Side-chain edits in a minibinder against NADPH-dependent 7-cyano-7-deazaguanine reductase

The target is a bacterial NADPH-dependent 7-cyano-7-deazaguanine reductase.

Target sequence: MDFTETPSADQLETFPNPKPGRDYSIEIICPEFTSVCPKTGQPDYGTIVFTYTPGEKCVELKSLKLYLQRFRNQGIFYEQVTNRLLDDFVEASQPVRCVVVSKWTPRGGISTNVTASYTAEQTRPG

Starting binder sequence: GKKYSFSEEEIEEMLQFHYENIREYFKNKSAEERFEKFLSIVELHKEDFTEEQLKVLEKIAKKFENKMIEEIKKEQ

A model of the two together, with the target as the first chain:
């Protein structure tokens, strides 16, 4: 039974960046993503790619997998979920930069990709 | 949610989508790792389908799986 139905940034675990200050990029490819179309109730299948330059913390991958799985029964539009994933990832890990790309199976012959990005140029994310 | 009638074409499009993404994003992994990822994804999504649709899913998935098995053999 899923008693914590709403995914949140608190579910994302982190560990210390082994090379703080180094400008390097981590790409995490998550091909198992699914959520529910709010209009039809039908599953939407997607691949999510997180690309980030870590600040003080890196995201722990098992926690990310479990966090993503909690969206399986969430009614949420592609645009909403992509921005939500970015916001939660940024809140948890406070990266220098982060880009989330979502790619979705076609609907009615139309393929959708959504890109959301964050850059820590300000004192406040977002 | 409501169960939907996935057409054979929709099932094939979903499987093709995963097959292509695995090949694109996991090209630096072994063919066996890509195959195992594909099987895992297909298994994960089975709960979305009726028993009748699962027969179609398994039939079409086998076509992709056979291609991946041939790739594994080539990498031995």
């Amino acid at each position: 039974m899923d008693f914590t139905e709403t995914p949140s940034a608190d579910q994302l675990e982190t560990f210390p960046n082994p090379k703080p200050g180094r400008d390097y990029s981590i790409e995490i490819i998550c091909p198992e993503f699914t959520s529910v179309c709010p209009k039809t109730g039908q599953p939407d299948y997607g691949t999510i790619v997180f690309t980030y330059t870590p600040g003080e913390k890196c995201v722990e991958l098992k926690s990310l997998k479990l966090y993503l799985q909690r969206f399986r029964n969430q009614g949420i539009f592609y645009e909403q979920v992509t921005n939500r994933l970015l916001d939660d990832f940024v809140e948890a890990s406070q990266p220098v930069r982060c880009v989330v790309v979502s790619k979705w199976t076609p609907r009615g012959g139309i393929s959708t990709n959504v890109t959301a990005s964050y850059t820590a140029e300000q004192t406040r994310p977002g | 949610g409501k169960k939907y009638s996935f057409s054979e074409e929709e099932i094939e499009e979903m499987l093709q989508f995963h097959y292509e993404n695995i090949r694109e994003y996991f090209k630096n992994k072994s063919a066996e790792e890509r195959f195992e990822k594909f099987l895992s994804i297909v298994e994960l999504h089975k709960e979305d389908f009726t028993e009748e649709q699962l027969k179609v899913l398994e039939k079409i998935a086998k076509k992709f799986e056979n291609k991946m098995i041939e790739e594994i053999k080539k990498e031995q």

All structures and outcomes described here are computed predictions, not measurements.

The first trial applies F17A+E24M to the starting binder, and predicted affinity decreases sharply. In the binder's first helix, Phe17 lies against target Gly46, Lys103, Trp104 and Thr105, while Glu24 forms a salt bridge with the same lysine. Alanine removes the ring and methionine the charge. The variant cannot be placed reliably on the target, and the costs of the two edits cannot be separated.

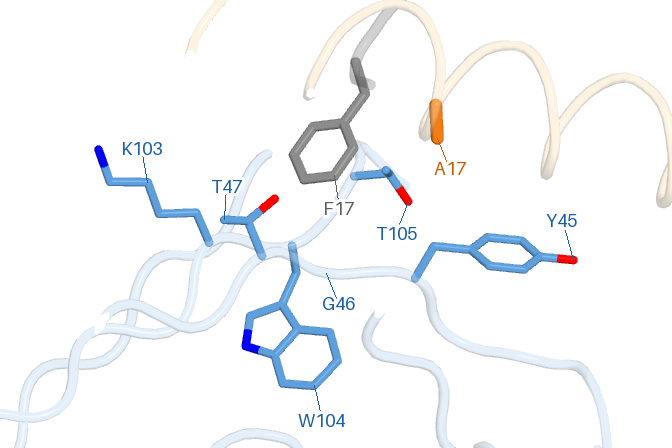
F17A is shown with target Gly46, Lys103, Trp104 and Thr105, the old side chain in gray, the new in orange and the target's residues in blue. Only one of the repeated predictions is pictured each time, with dashes for its possible hydrogen bonds; some don't hold up in repeat predictions, and the text doesn't count them.

Y25Q+E47R is predicted to be deleterious. Binder Tyr25, in the first helix, covers target Ile29, Thr47, Val49 and Lys103 and hydrogen bonds to the lysine; glutamine reaches only Ile29. In the second helix, Arg47 replaces a salt bridge to target Arg72 with a close approach of positive charges. Other contacts with target Glu32 and Arg72 also disappear, so lost packing and poorer electrostatics may both contribute.

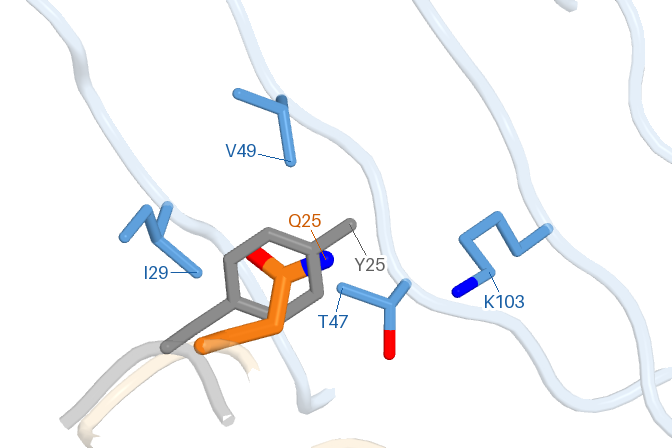
Y25Q is shown with target Ile29, Thr47, Val49 and Lys103.

With F6L+L44I, computed binding goes down. Leu6, in the binder's N-terminal loop, still touches target Pro43. Ile44, in the second helix, stays against target Glu32 but lacks the backbone hydrogen bond that linked Leu44 to target Arg72. Binder Met14, Ile41 and Asp48 also lose packing, suggesting a shift beyond the edited sites.

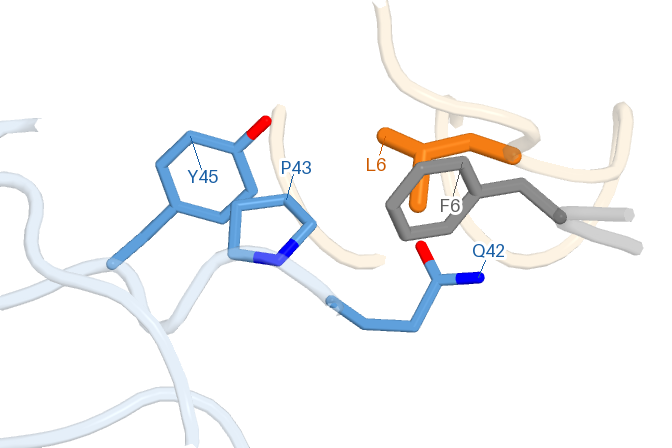
F6L is shown with target Gln42, Pro43 and Tyr45.

The calculation strongly disfavors F6N+N21F. The pair puts a polar amide where a ring met target Pro43, and a bulky ring where Asn21 of the binder's first helix hydrogen bonded to target Thr47. Either could be a chemical mismatch, but no dependable complex emerges to show which.

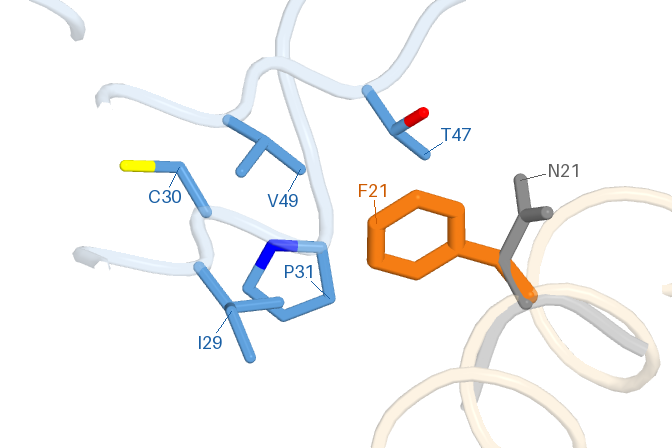
N21F is shown with target Ile29, Pro31, Thr47 and Val49.

F6Y+L44I is predicted to diminish binding greatly. Binder Tyr6 only grazes target Pro43 and Tyr45, and the second helix loses contacts with target Glu32 and Arg72. This variant differs from F6L+L44I only at position 6, so tyrosine appears less suitable there than leucine, perhaps because its hydroxyl is hard to accommodate.

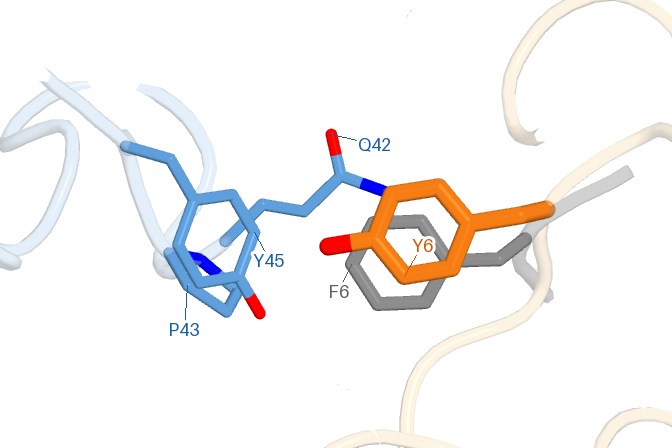
F6Y is shown with target Gln42, Pro43 and Tyr45.

Predicted affinity falls steeply with F26L+I41V. Binder Phe26 and Ile41, one from each helix, both meet target Pro31, and Phe26 also meets target Ile29. Leu26 has no lasting contact with the target, and Val41 retains only target Glu32. The smaller side chains probably leave a nonpolar patch uncovered.

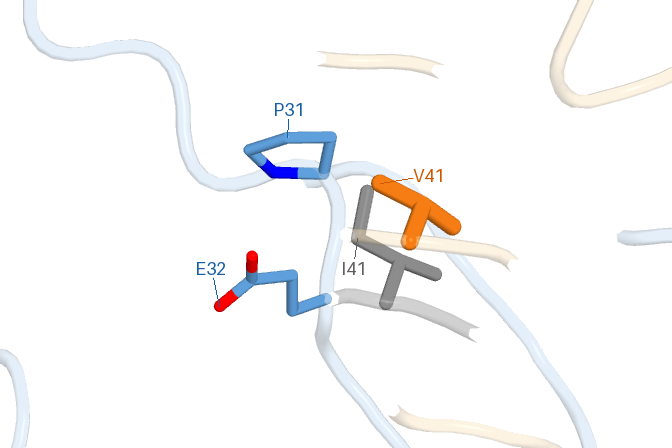
I41V is shown with target Pro31 and Glu32.

L44I+D48N is predicted to be highly deleterious. Asp48, in the binder's second helix, rests against target Pro43 and Tyr45, hydrogen bonds to that tyrosine and forms a salt bridge with target Arg72. Asparagine has a similar shape but no charge. The missing salt bridge is a plausible cause, although the variant's placement is too uncertain to confirm it.

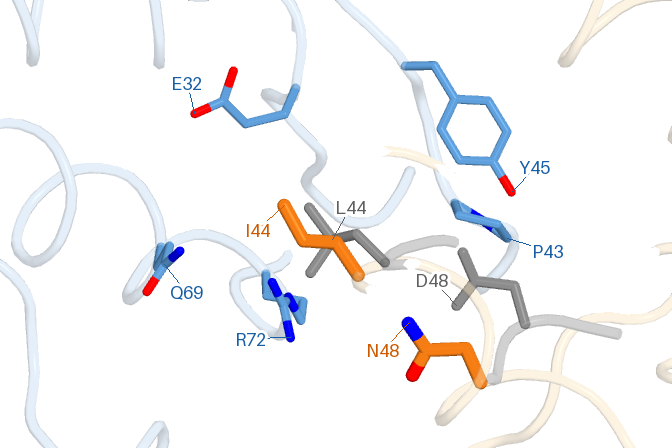
D48N and L44I are shown with target Glu32, Pro43, Tyr45 and Arg72.

Q16E+S40R is predicted to boost binding. In the binder's second helix, Ser40 scarcely reaches target Glu32, whereas the longer Arg40 forms a salt bridge with it, and binder Lys37 loses its own. The arginine also comes near the positive charge of target Lys65. Position 16, in the first helix, holds no stable target contact before or after, so Arg40 offers the more visible explanation, though neither edit is tested alone. Both are carried forward as the working design.

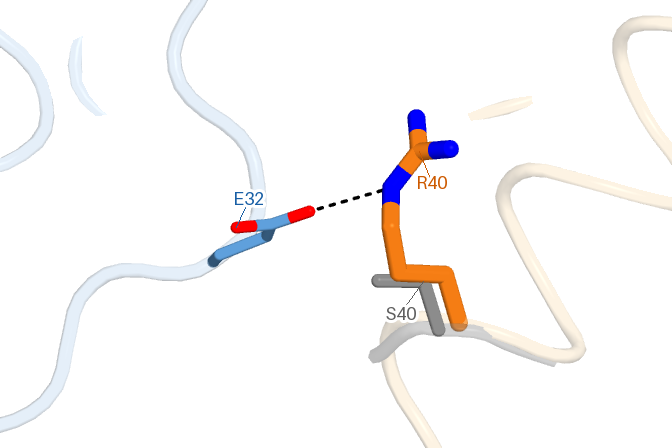
S40R is shown with target Glu32.

On this working design, Y4H+D48I sends computed binding far down. Tyr4 of the binder's loop lies along target Gly41, Gln42 and Pro43, and histidine offers that stretch a smaller, more polar ring. Isoleucine can make neither of binder Asp48's polar links to target Tyr45 and Arg72. Both changes could matter, and the model finds no convincing bound arrangement.

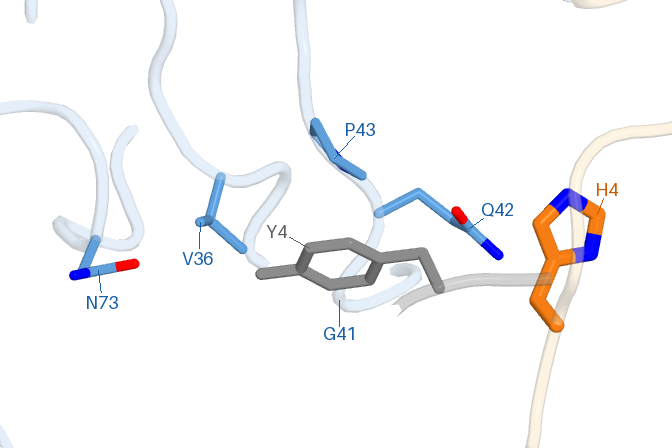
Y4H is shown with target Gly41, Gln42 and Pro43, the variant laid onto the earlier design's pose.

With L44I+E47Q, predicted affinity increases. Binder Ile44 remains against target Glu32 and binder Gln47 against target Arg72, but their predecessors' backbone hydrogen bond and salt bridge to that arginine are gone. The contacts do not explain the gain. Both edits enter the working design, a reminder that L44I cannot be judged by its earlier pairings alone.

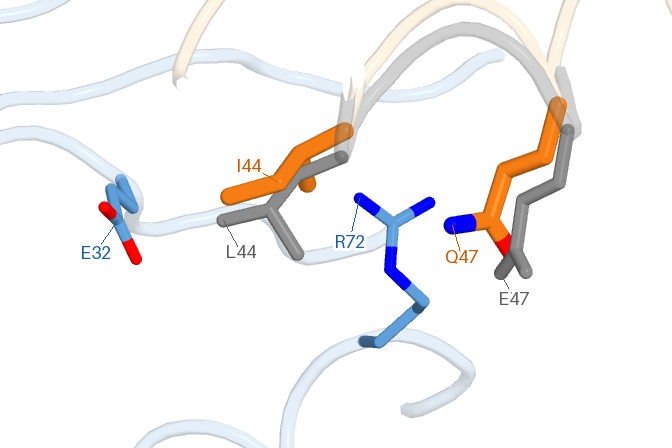
L44I and E47Q are shown with target Glu32 and Arg72.

F6T+Y25L is strongly disfavored by the calculation. Binder Thr6 lets go of target Pro43 and Tyr45, both touched by Phe6 in the working design. Leu25 keeps only target Ile29, and binder Glu24 loses its salt bridge to target Lys103. Leucine covers as little as glutamine did, suggesting that position 25 needs tyrosine's reach, and perhaps its hydroxyl, beyond simple hydrophobicity.

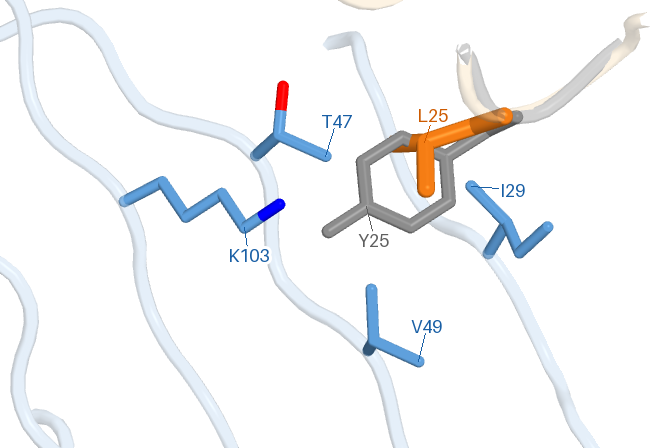
Y25L is shown with target Ile29, Thr47, Val49 and Lys103.

F6I+H45F is predicted to diminish binding. In the binder's second helix, Phe45 meets target Tyr45 as histidine did, but Ile6 loses its hold on the target. Binder Lys3 gains a backbone hydrogen bond to target Gln42, and binder Tyr4 and Phe17 each trade a packing partner. These adjustments apparently fail to compensate.

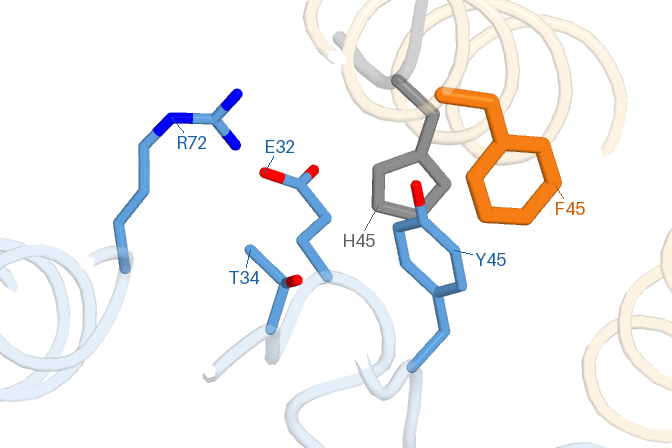
H45F is shown with target Glu32, Thr34, Tyr45 and Arg72.

Computed binding goes down with F17Y+R40H. Binder Tyr17 preserves the ring's packing and adds hydrogen bonds to target Thr47 and the backbone of target Lys103. His40 hydrogen bonds to target Glu32, replacing an arginine that in the working design is near target Lys65 but no longer shows its salt bridge. Meanwhile, target Lys103 leaves binder Tyr25 for binder Asn21. The added hydrogen bonds may not repay that rearrangement or the cost of stripping water from a hydroxyl.

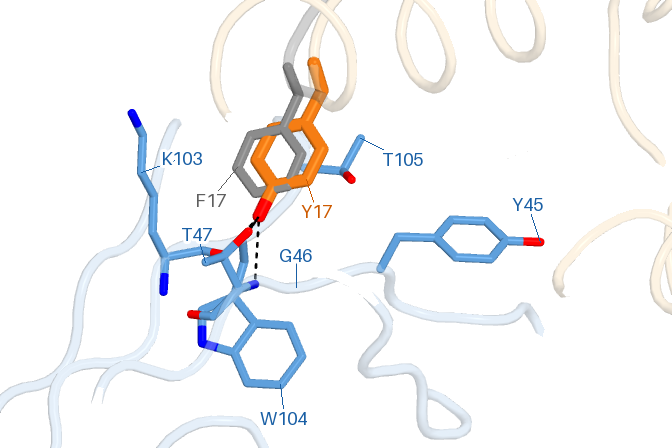
F17Y is shown with target Gly46, Thr47, Lys103, Trp104 and Thr105.

F6V+D48K brings a large decrease in predicted affinity. Binder Val6 touches target Pro43 but not Tyr45. Lys48 finds hydrogen bonds to target Thr34 and the backbone of target Arg72, while giving up aspartate's salt bridge and its hydrogen bond to target Tyr45. A positive side chain probably suits this site beside an arginine poorly, and the smaller loop residue may add to the loss.

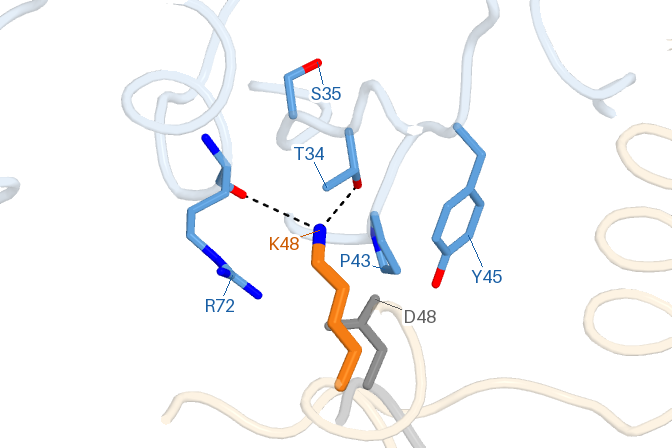
D48K is shown with target Thr34, Pro43, Tyr45 and Arg72.

The calculation disfavors F6L+E13R. Binder Leu6 retains target Pro43 without Tyr45, and Arg13, in the first helix, only brushes target Thr105 and Pro106, where glutamate sat against the proline. Binder His18 gains a hydrogen bond to the backbone of target Pro31, but binder Tyr4 and Asp48 lose packing. A looser fit around the loop is a possible cause.

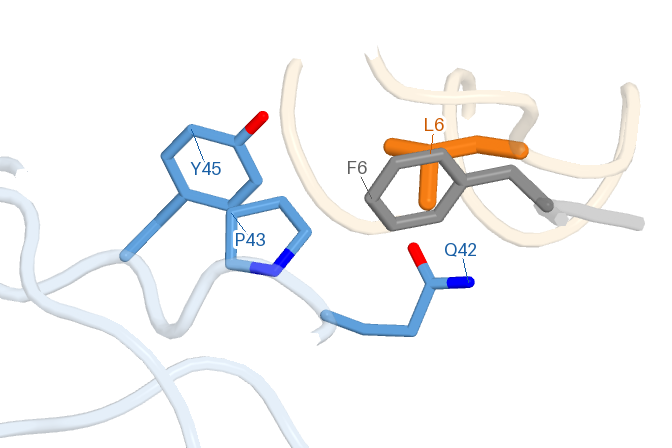
F6L is shown with target Gln42, Pro43 and Tyr45.

E13F+R40M is predicted to be deleterious. Despite its ring, binder Phe13 makes less contact with target Pro106 than glutamate did. Met40 removes the positive charge near target Lys65 but finds no lasting partner. Added hydrophobicity presumably earns little when the side chains do not settle on the target.

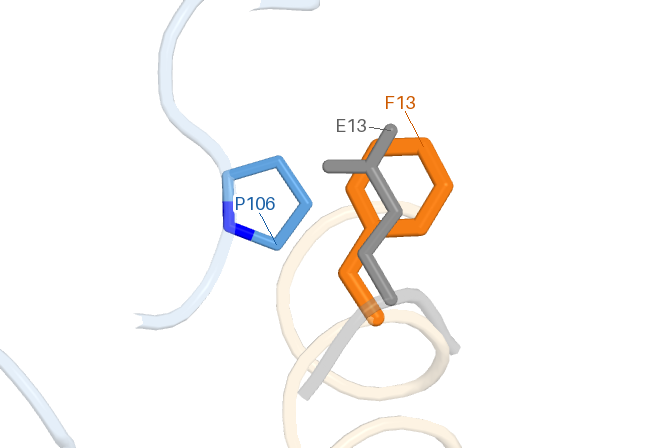
E13F is shown with target Pro106.

With F17L+D48E, computed binding drops sharply. Leucine lacks the flat face that binder Phe17 presents to target Gly46 and Lys103 through Thr105, and glutamate lengthens the side chain linking binder position 48 to target Tyr45 and Arg72. No trustworthy complex is obtained. Since both edits preserve chemical class, exact shape seems to matter at one or both sites.

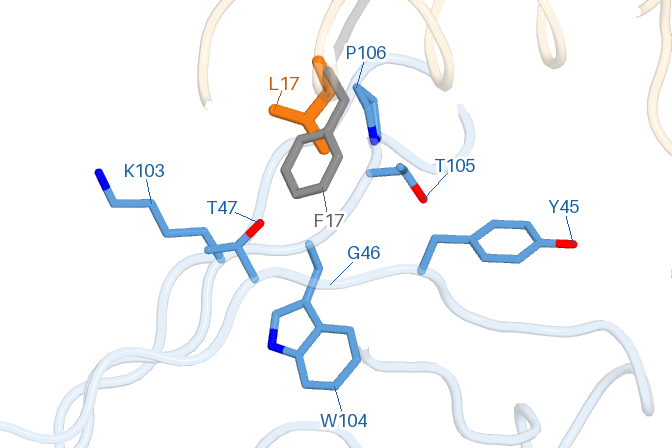
F17L is shown with target Gly46, Lys103, Trp104 and Thr105, the variant laid onto the earlier design's pose.

E24Y+H45I is predicted to be beneficial. Binder Tyr24 gives up the salt bridge to target Lys103 without gaining a stable contact, while Ile45 takes histidine's place against target Tyr45. In the binder's loop, Tyr4 gains a hydrogen bond to the backbone of target Gly41, as Ser5 loses a backbone hydrogen bond to target Gln42 and Phe6 leaves target Tyr45. A nonpolar neighbor may suit that tyrosine, but the contacts give no clear explanation. Both edits join the working design.

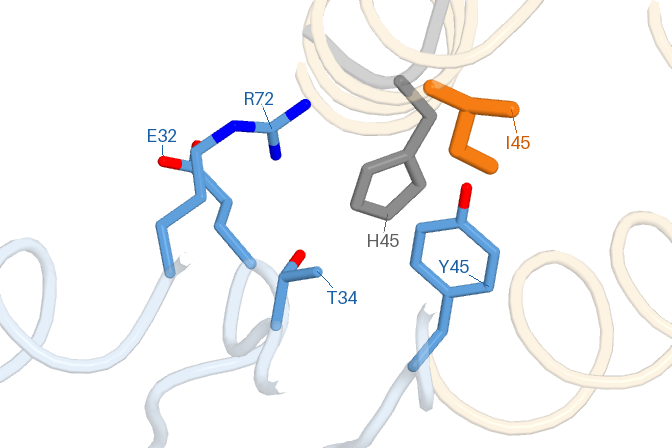
H45I is shown with target Glu32, Thr34, Tyr45 and Arg72.

This working design is the best overall. It carries Q16E+E24Y+S40R+L44I+H45I+E47Q, its interface is modelled with confidence, and the calculation favors it far above the starting binder.

Final binder sequence: GKKYSFSEEEIEEMLEFHYENIRYYFKNKSAEERFEKFLRIVEIIKQDFTEEQLKVLEKIAKKFENKMIEEIKKEQ

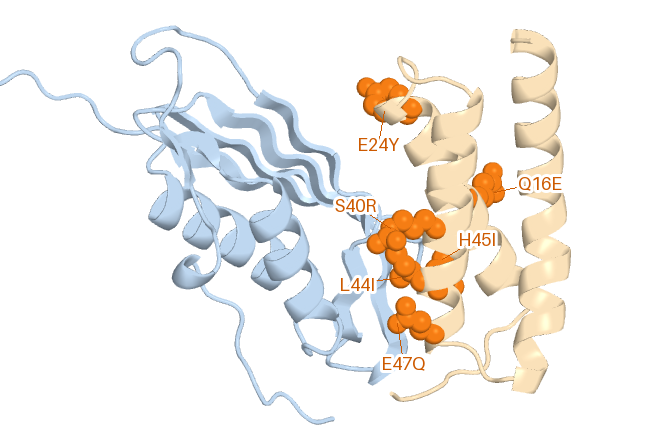
The whole final complex is shown with the target in pale blue, the binder in pale orange and the side chains that differ from the start as orange spheres.

The predictions favor a binder that lays aromatic rings over the target's strands and prolines, though paired edits make each assignment an inference. In the first helix, this means Phe17 against target Gly46 and Lys103 through Thr105, Tyr25 across target Ile29, Thr47, Val49 and Lys103, and Phe26 on target Ile29 and Pro31, with the small, polar Asn21 bonding to target Thr47. In the loop, Tyr4 and Phe6 cover target Gly41 through Pro43.

In the second helix, the predictions favor Asp48 for pairing with target Tyr45 and Arg72; every variant replacing it is strongly disfavored. Isoleucines at binder positions 41, 44 and 45 meet target Pro31, Glu32 and Tyr45 respectively, Arg40 pairs with target Glu32, and a neutral Gln47 suffices beside target Arg72. The starting salt bridges from binder Glu24 and Glu47 appear dispensable. The changes to avoid, by these predictions, are shrinking the interface rings, adding a hydroxyl at binder position 6 or 17, and altering the charge or length of Asp48.